Researcher: The target is an RNA-binding protein from Gammaproteobacteria.

Target sequence: MEVIKTLRPGDSGTKKLTERYGDRLVCVRYRKDEAKKRRYTTIELIVDEGPVDQNKLYRLSPEERSLSVGVYIAKGDLATRKLVIEAGGVYDRLADLWRLPLGKVVKMGMVERLRQG

Starting antibody Fv: VH: EVQLQESGPSLVKPSQTLSLTCSVTGDSITDYNWSWIRKFPGNKLEYMGYIDDYGNTYYHPSLKSRISITRDTSKNQYYLQLNSVTTEDTATYYCARTAFSYWGQGTSVTVSS VL: DIVLTQSPATLSVTPGDSVSLSCRASQSVDEFLHWYQQKSHESPRLLIKYASESVSGIPSRFSGSGSGTDFTLSINSVETEDFGMYFCQQLLLRPLTFGGGTKLEIK

Co-folded model of the target and the binder:
């Protein structure tokens, strides 16, 4: 089926489908099939979603996942410190860093907090 | 519902190795840190160590030369091995999950000739 | 090692009394302190997490306060089921350590 036109949510002609499917609607496409002499309106929907950190964890080797690394967490960020403690992280007072496996850091979405020390 | 159950001998002779098993149901041992804690006569608690979700271990410095914590993920069990025991290792031994919301019932171990 | 000193060692009370149990750390542990109850022949039960946070299934008569080095567990209107041992535990620095306990007993 050949795509003739692609419309995004908010474009003219998408109001009904946008109301029905909400934020799950990616696009609306008009298509034709010359062999069957028919035209179609098709939509793309988000049917599953998740954080990108799961994909990063999948790409780490077993050895990489188990590496002990340090993350920075500001002293006033009590909520993040609790999450790291519950994950089994350990405070390294000399470095002012929290130590836990790299696999956990990726899984918890904390890669931006990685520090050397 | 997470449940932990300790099992093993209740009597061990000095210089032998104490071996205990923690059986976990309702949770996977690959998802959290799994700890061993003991309570001495006189109600003193000691944190012995843990095994994490990747198989890495932490041990109390005073036990580091004698302790081993291992796991079998296919059985959903983790293990304590304490070598060269003395009468001072007589205690009730507990397994527990990280943050210590879930504890086993405890198993009493006496080290005596 | 961080030493946690609990006082008093024994506290004798009548049901209905309100009581406070003290835990003092040798160094700051910030808010990273838990409270446990242990009755005879039972495993420890988590009562208060992170100095003052409630735990699901724990009666509201239990509350915690403090930060840094000085912590208090309060029991408002003690019930007969509350008698037993109470321990504090710090979770900030390795090795993780427990207090020596306070025995709450009937007067």
């Amino acid at each position: 089926m050949e795509v003739i036109k692609t419309l995004r949510p908010g474009d003219s002609g998408t109001k009904k489908l946008t109301e029905r499917y909400g934020d799950r609607l990616v696009c609306v496409r008009y298509r034709k099939d010359e062999a069957k002499k028919r035209r179609y309106t098709t939509i793309e929907l988000i049917v599953d979603e998740g954080p990108v950190d799961q994909n990063k964890l999948y790409r780490l080797s077993p050895e990489e996942r188990s590496l002990s690394v340090g993350v920075y967490i500001a002293k006033g960020d009590l909520a993040t410190r609790k999450l790291v403690i519950e994950a089994g992280g350990v405070y390294d007072r000399l470095a002012d860093l929290w130590r836990l496996p790299l696999g956990k850091v990726v899984k918890m979405g904390m890669v931006e907090r990685l520090r050397q020390g | 519902e997470v449940q932990l159950q300790e099992s093993g001998p209740s009597l061990v002779k000095p210089s032998q190795t104490l071996s205990l098993t923690c059986s976990v149901t309702g949770d996977s041992i690959t998802d959290y840190n799994w700890s061993w804690i003991r309570k001495f006569p006189g109600n003193k608690l000691e944190y012995m160590g843990y095994i994490d979700d990747y198989g890495n271990t932490y041990y109390h410095p005073s036990l580091k030369s004698r302790i081993s914590i291992t796991r079998d993920t296919s059985k959903n069990q983790y293990y304590l091995q304490l070598n060269s025991v003395t009468t001072e290792d007589t205690a009730t031994y507990y397994c527990a999950r990280t943050a210590f919301s879930y504890w086993g019932q405890g198993t009493s171990v006496t080290v005596s000739s | 090692d961080i030493v946690l000193t609990q006082s008093p060692a024994t506290l004798s009370v009548t049901p209905g009394d309100s009581v406070s149990l003290s835990c003092r750390a040798s160094q700051s542990v910030d808010e990273f302190l838990h409270w446990y109850q242990q009755k005879s022949h039972e495993s420890p039960r988590l009562l208060i997490k992170y100095a003052s946070e409630s735990v699901s299934g724990i009666p509201s008569r239990f509350s915690g306060s403090g930060s840094g080095t000085d912590f208090t567990l309060s029991i408002n209107s003690v019930e007969t089921e509350d008698f037993g041992m109470y321990f504090c535990q710090q979770l900030l620095l390795r090795p993780l350590t427990f207090g020596g306990g306070t025995k709450l007993e009937i007067k």

Modeller: All the structures and outcomes here are computed predictions, and none has been measured in an experiment.

Researcher: Numbering each chain sequentially, tell me whether heavy Y54D together with light E31K affects binding.

Modeller: It seems to: predicted binding weakens sharply. In the starting design, our baseline, heavy Tyr54 rests against target Arg65, Pro101 and Gly103, and light Glu31 against target Leu78. The mutant has no reliable placement. Losing the broad tyrosine ring may be costly, but the effects of the two swaps can't be separated.

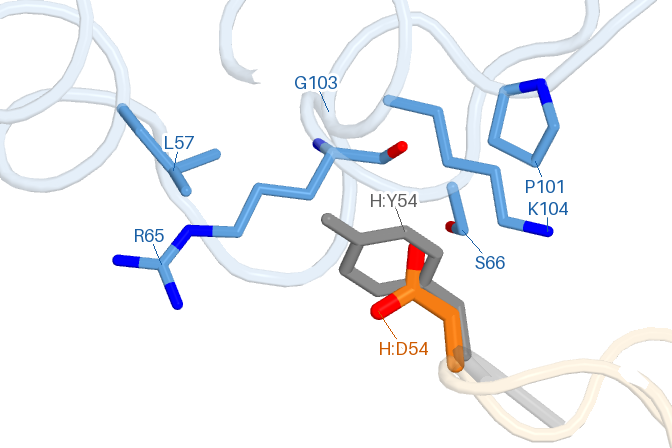
Heavy Y54D is laid onto the earlier pose near target Arg65, Pro101 and Gly103, with the old side chain gray, the new one orange and target residues blue. The close-ups each come from a single predicted structure, whose polar contacts are dashed; the text counts only contacts that most of the models share.

Researcher: Is heavy Y50K predicted to improve on the baseline?

Modeller: No, it's a large step backward. Heavy Tyr50 only grazes target Gly88 and Val90, yet with lysine the binding arrangement becomes uncertain. The ring may support the antibody's own binding surface, a job poorly suited to a flexible, charged chain.

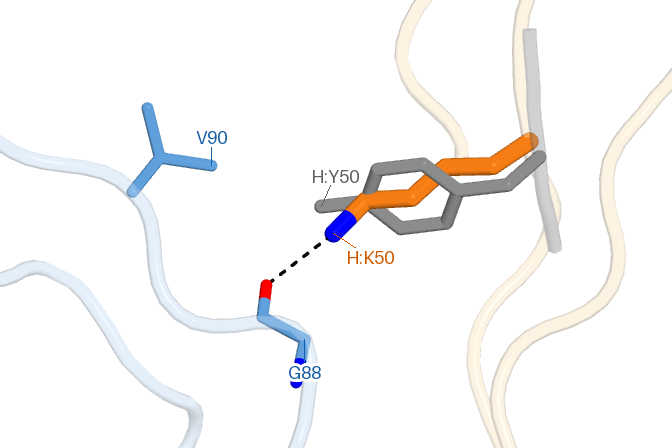
Heavy Y50K is shown beside target Gly88 and Val90.

Researcher: Does light L91R improve binding to the target?

Modeller: No, it makes predicted binding much worse. Light Leu91 brushes target Ile85, and the arginine mutant can't be placed with confidence. A long, charged side chain probably fits badly beside that hydrophobic residue.

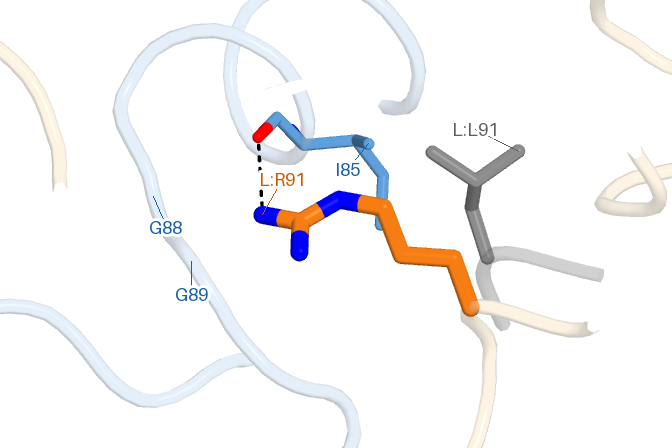
Light L91R is shown with target Ile85, Gly88 and Gly89.

Researcher: Tell me whether light D30A plus light L93D changes binding.

Modeller: It seems to: modelled binding weakens. In the baseline, light Asp30 forms a salt bridge with target Lys75, while light Leu93 lies against target Tyr91 and Arg93. The mutant's contacts are uncertain. Alanine can't keep the charge pair and aspartate offers little hydrophobic surface, so either swap could be responsible.

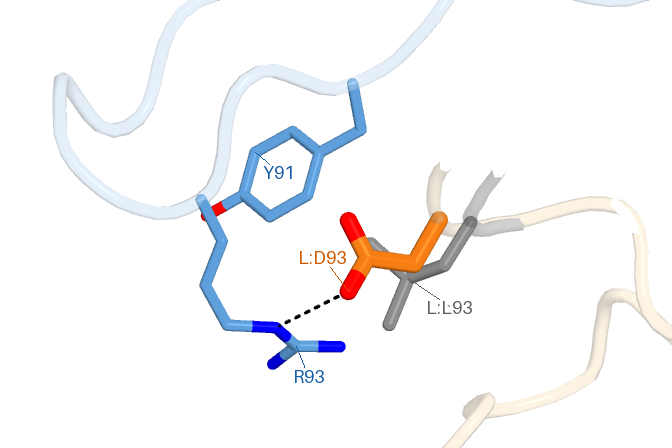
Light L93D is shown beside target Tyr91 and Arg93.

Researcher: Is light L93W expected to be an improvement on the baseline?

Modeller: No, it's a long way backward. Leucine's fit against target Tyr91 and Arg93 gives way to a complex with no dependable arrangement. Tryptophan is hydrophobic too, so I infer that size and shape matter here, and its rigid rings may be too bulky.

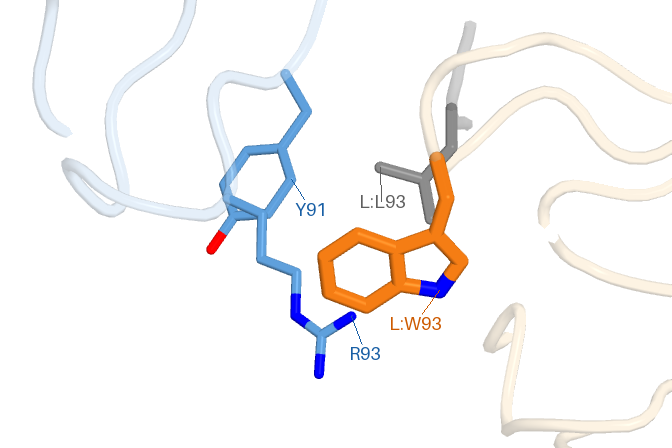
Light L93W is shown with target Tyr91 and Arg93.

Researcher: Does light Q27D improve binding?

Modeller: Yes, predicted binding improves, and this mutant becomes the baseline. Light Gln27 hydrogen-bonds to target Arg93, whereas aspartate makes a salt bridge with it. Giving that positive side chain a negative partner plausibly explains the gain. Elsewhere, heavy Tyr54 loses its contact with target Gly103.

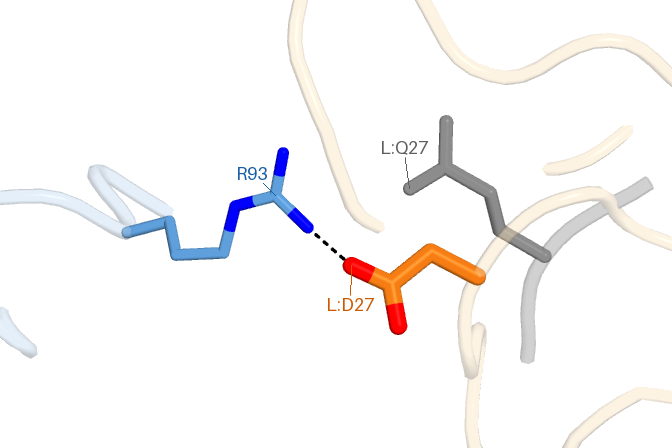
Light Q27D is shown next to target Arg93.

Researcher: Tell me whether heavy N33S affects how the antibody binds.

Modeller: It seems to: computed binding weakens, so asparagine stays. Heavy Asn33 sits against target Gly88 and hydrogen-bonds to its backbone. Serine only skims target Ala87 and Gly88, and is probably too short to make that bond. Heavy Tyr54 picks up a contact with target Lys104, which doesn't make up the difference.

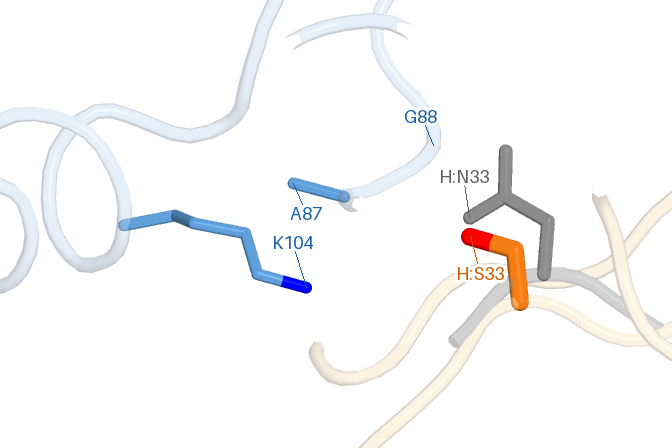
Heavy N33S is shown with target Ala87, Gly88 and Lys104.

Researcher: Is the light L93R mutant predicted to beat the baseline?

Modeller: No, it's a major step backward. Light Leu93 nestles against target Tyr91 and Arg93, and with arginine no trustworthy placement emerges. Repulsion from target Arg93 may contribute, though tryptophan's result suggests a broader need for leucine's compact, nonpolar shape.

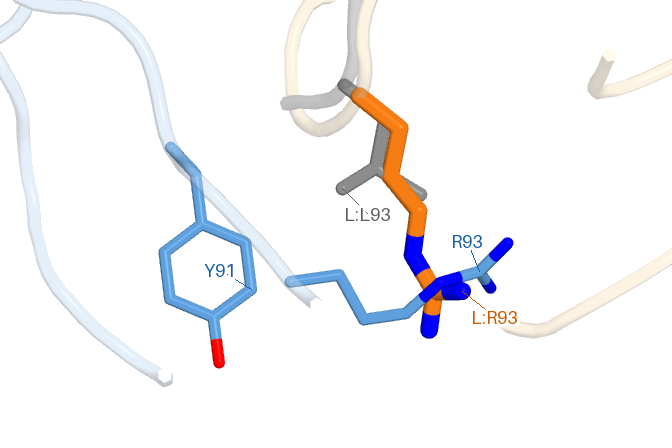
Light L93R is laid onto the earlier pose beside target Tyr91 and Arg93.

Researcher: Does heavy N33Y combined with light F32H improve binding?

Modeller: No, the pair makes predicted binding far worse. In the baseline, heavy Asn33 bonds to the backbone of target Gly88, and light Phe32 covers target Leu78, Arg81 and Ile85 along a helix. The mutant's position is unresolved. Tyrosine may crowd the glycine, and histidine may be too polar for the helix face, but neither swap is isolated.

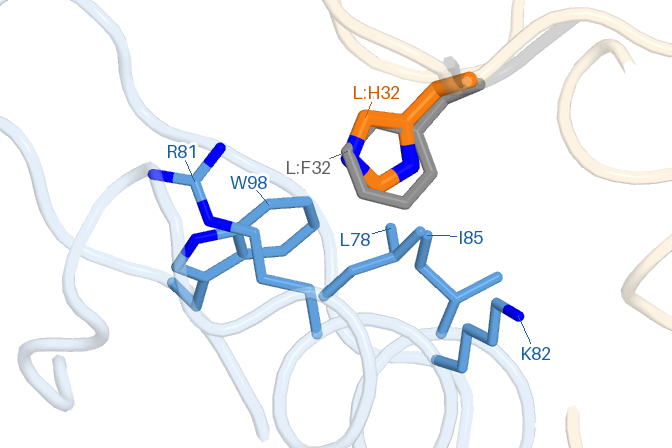
Light F32H is shown among target Leu78, Arg81, Ile85 and Trp98.

Researcher: Tell me whether heavy D53S with light F32L affects binding.

Modeller: It seems to: predicted binding improves, and both swaps join light Q27D in the baseline. Heavy Asp53 leans on target Lys104 and forms a salt bridge with it, while serine makes only glancing contact. Light Phe32 meets target Leu78, Arg81 and Ile85, whereas leucine settles against target Ile85 and Trp98. The branched side chain may suit that hydrophobic patch, and the salt bridge may be worth little, but I can't credit either swap alone.

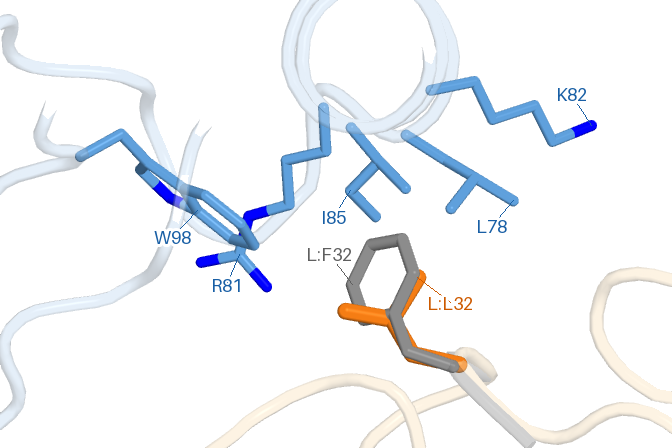
Light F32L is shown among target Leu78, Arg81, Ile85 and Trp98.

Researcher: Is light R94F predicted to be an improvement on that baseline?

Modeller: No, it's a step backward. Light Arg94 lies along target Val90, on a strand, and phenylalanine hardly reaches that valine. The looser contact may explain the loss, even though heavy Thr98 gains packing against target Glu86. A more hydrophobic side chain doesn't necessarily sit closer to a hydrophobic partner.

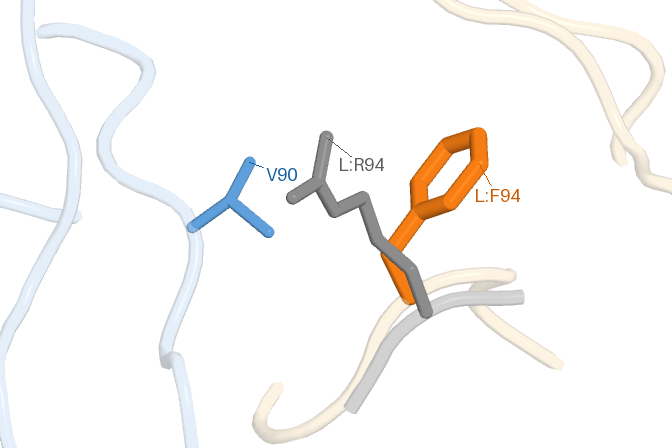
Light R94F is shown beside target Val90.

Researcher: Does heavy Y50R improve binding to the target?

Modeller: No, it makes modelled binding much worse. Tyrosine has a faint contact with target Val90, and arginine holds no consistent contact with the target. So small a change doesn't explain so large a loss. As with lysine, I suspect that removing the ring disturbs the surrounding antibody surface.

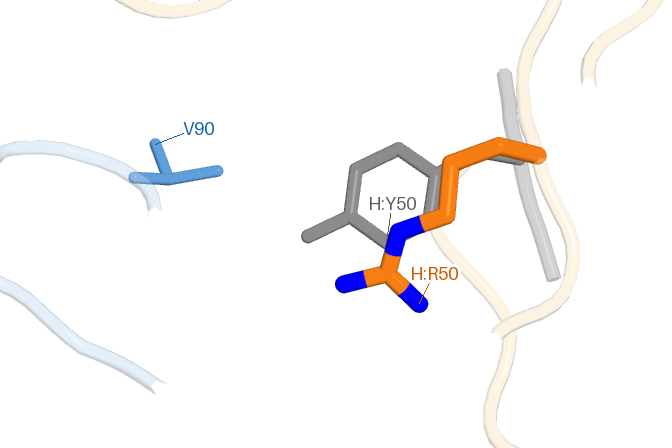
Heavy Y50R is shown near target Val90.

Researcher: Tell me whether heavy Y50K paired with light Y50L changes binding.

Modeller: It seems to: predicted binding falls steeply, and the mutant can't be positioned reliably. Heavy Tyr50 just brushes target Val90, while light Tyr50 presses on target Lys82 and hydrogen-bonds to target Glu86. Leucine can't make that bond. However, heavy Y50K is very damaging alone in the starting design, so the light swap's share is unclear.

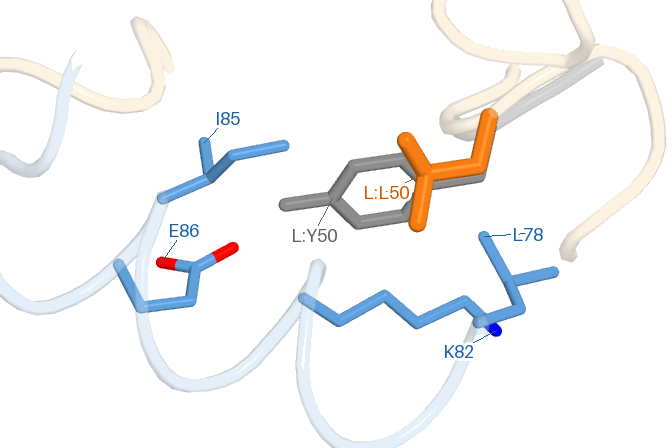
Light Y50L is laid onto the earlier pose near target Leu78, Lys82, Ile85 and Glu86.

Researcher: Is heavy Y50Q expected to do better than the baseline?

Modeller: No, it's a step backward. Tyrosine's slight contact with target Val90 is exchanged for a slight one between glutamine and target Gly88. The loss is milder than with lysine or arginine, which suggests that positive charge adds to the harm, while the missing ring matters too.

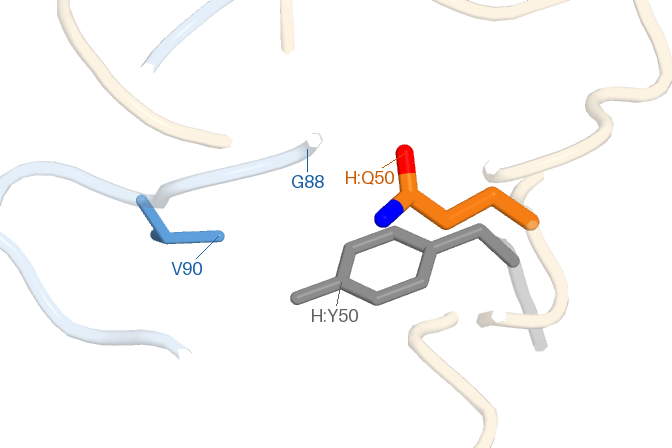
Heavy Y50Q is shown with target Gly88 and Val90.

Researcher: Does light R94Y improve binding?

Modeller: Yes, computed binding improves, and the swap is carried into the baseline. Tyrosine keeps the packing against target Val90 that arginine has and phenylalanine largely loses. The two rings differ only by a hydroxyl, which may help orient the ring or suit a partly exposed site. No hydrogen bond from it to the target appears, so the contacts don't fully explain the gain.

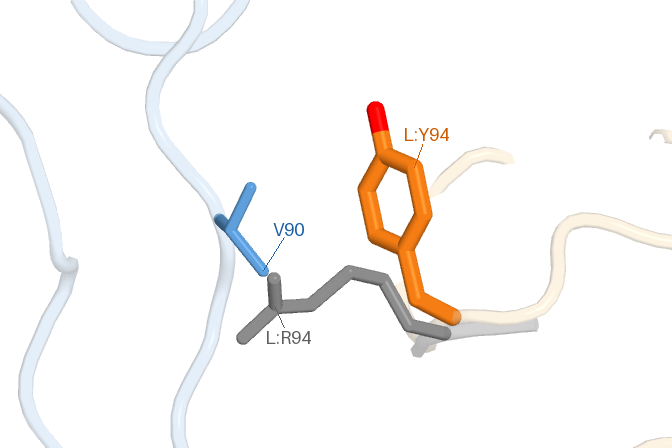
Light R94Y is shown beside target Val90.

Researcher: Tell me whether heavy Y50P affects binding.

Modeller: It seems to: predicted binding weakens greatly, so tyrosine stays. In this baseline heavy Tyr50 rests against target Val90, and proline makes no lasting contact with the target. Besides removing the ring, proline restricts the backbone and may distort the start of CDR-H2.

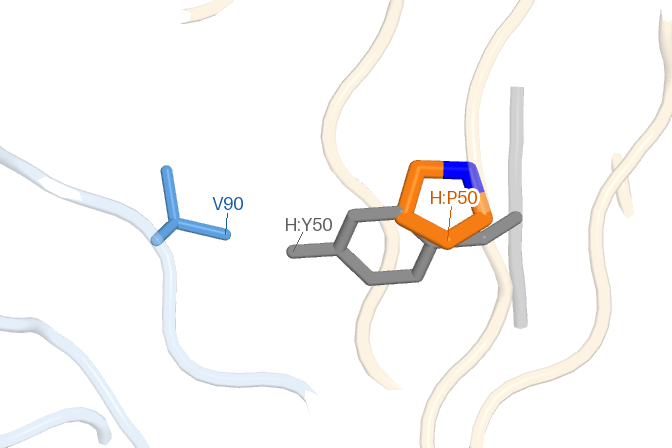
Heavy Y50P is shown near target Val90.

Researcher: Is light Y50D predicted to improve on the baseline?

Modeller: No, it's a large step backward. Light Tyr50 lies against target Lys82 and hydrogen-bonds to target Glu86, whereas aspartate only grazes the lysine. It is probably too short, and the glutamate may repel it. Meanwhile light Glu31 gains a salt bridge with target Arg81 and loses its packing against target Leu78.

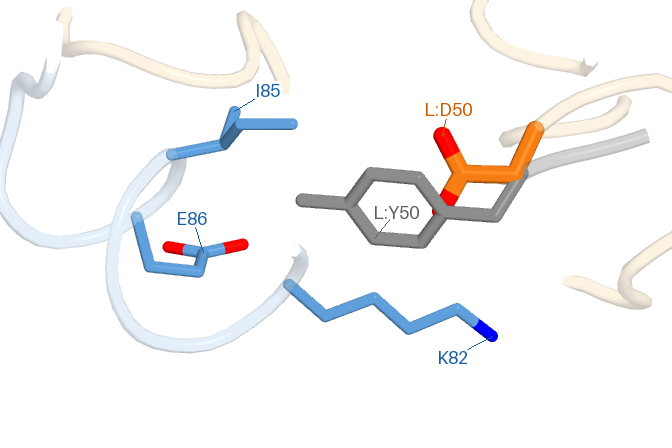
Light Y50D is shown with target Lys82, Ile85 and Glu86.

Researcher: Which design comes out best overall?

Modeller: The one carrying heavy D53S with light Q27D, F32L and R94Y. It is predicted to bind far better than the starting design, and its interface is modelled with confidence.

Final sequence: VH: EVQLQESGPSLVKPSQTLSLTCSVTGDSITDYNWSWIRKFPGNKLEYMGYIDSYGNTYYHPSLKSRISITRDTSKNQYYLQLNSVTTEDTATYYCARTAFSYWGQGTSVTVSS VL: DIVLTQSPATLSVTPGDSVSLSCRASDSVDELLHWYQQKSHESPRLLIKYASESVSGIPSRFSGSGSGTDFTLSINSVETEDFGMYFCQQLLLYPLTFGGGTKLEIK

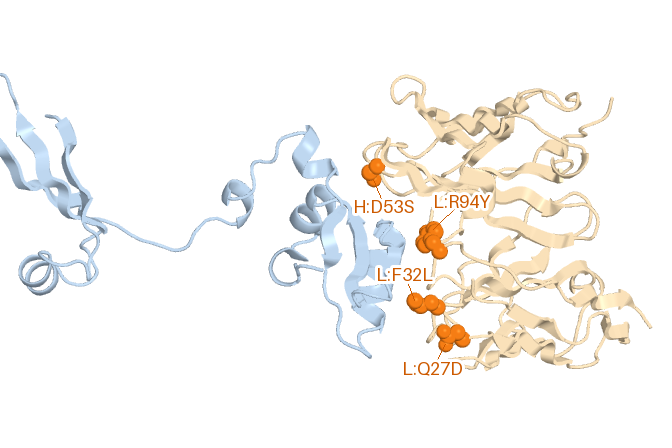
The whole final complex is shown with the target pale blue, the antibody pale orange and the side chains that differ from the start as orange spheres.

Researcher: What does this target want from a binder?

Modeller: The predictions favor closely fitting hydrophobic side chains, with acidic partners for several of the target's basic residues. Light Leu32 meets target Ile85 and Trp98, light Leu92 meets target Tyr91 and Trp98, and light Leu93 lies against target Arg93. Light Asp27, Asp30 and Glu53 form salt bridges with target Arg93, Arg81 and Lys82 respectively, though only Asp27 has its benefit isolated.

Tyrosine is favored at heavy 50 and light 94, both against target Val90, and at light 50, where it reaches target Lys82 and Glu86. Heavy Tyr54 covers target Arg65, Ser66 and Pro101. Small polar residues supply further hydrogen bonds: heavy Asn33 and Asn56 to the backbone of target Gly88 and Ser66, and, in the final model, heavy Ser53 to target Lys104.

The predictions argue against arginine at light 91 or 93, tryptophan at light 93, aspartate at light 50, phenylalanine at light 94 and shortening heavy Asn33 to serine. They also favor leaving heavy Tyr50 alone, since lysine, arginine, glutamine and proline all weaken modelled binding, even in designs where the tyrosine scarcely meets the target.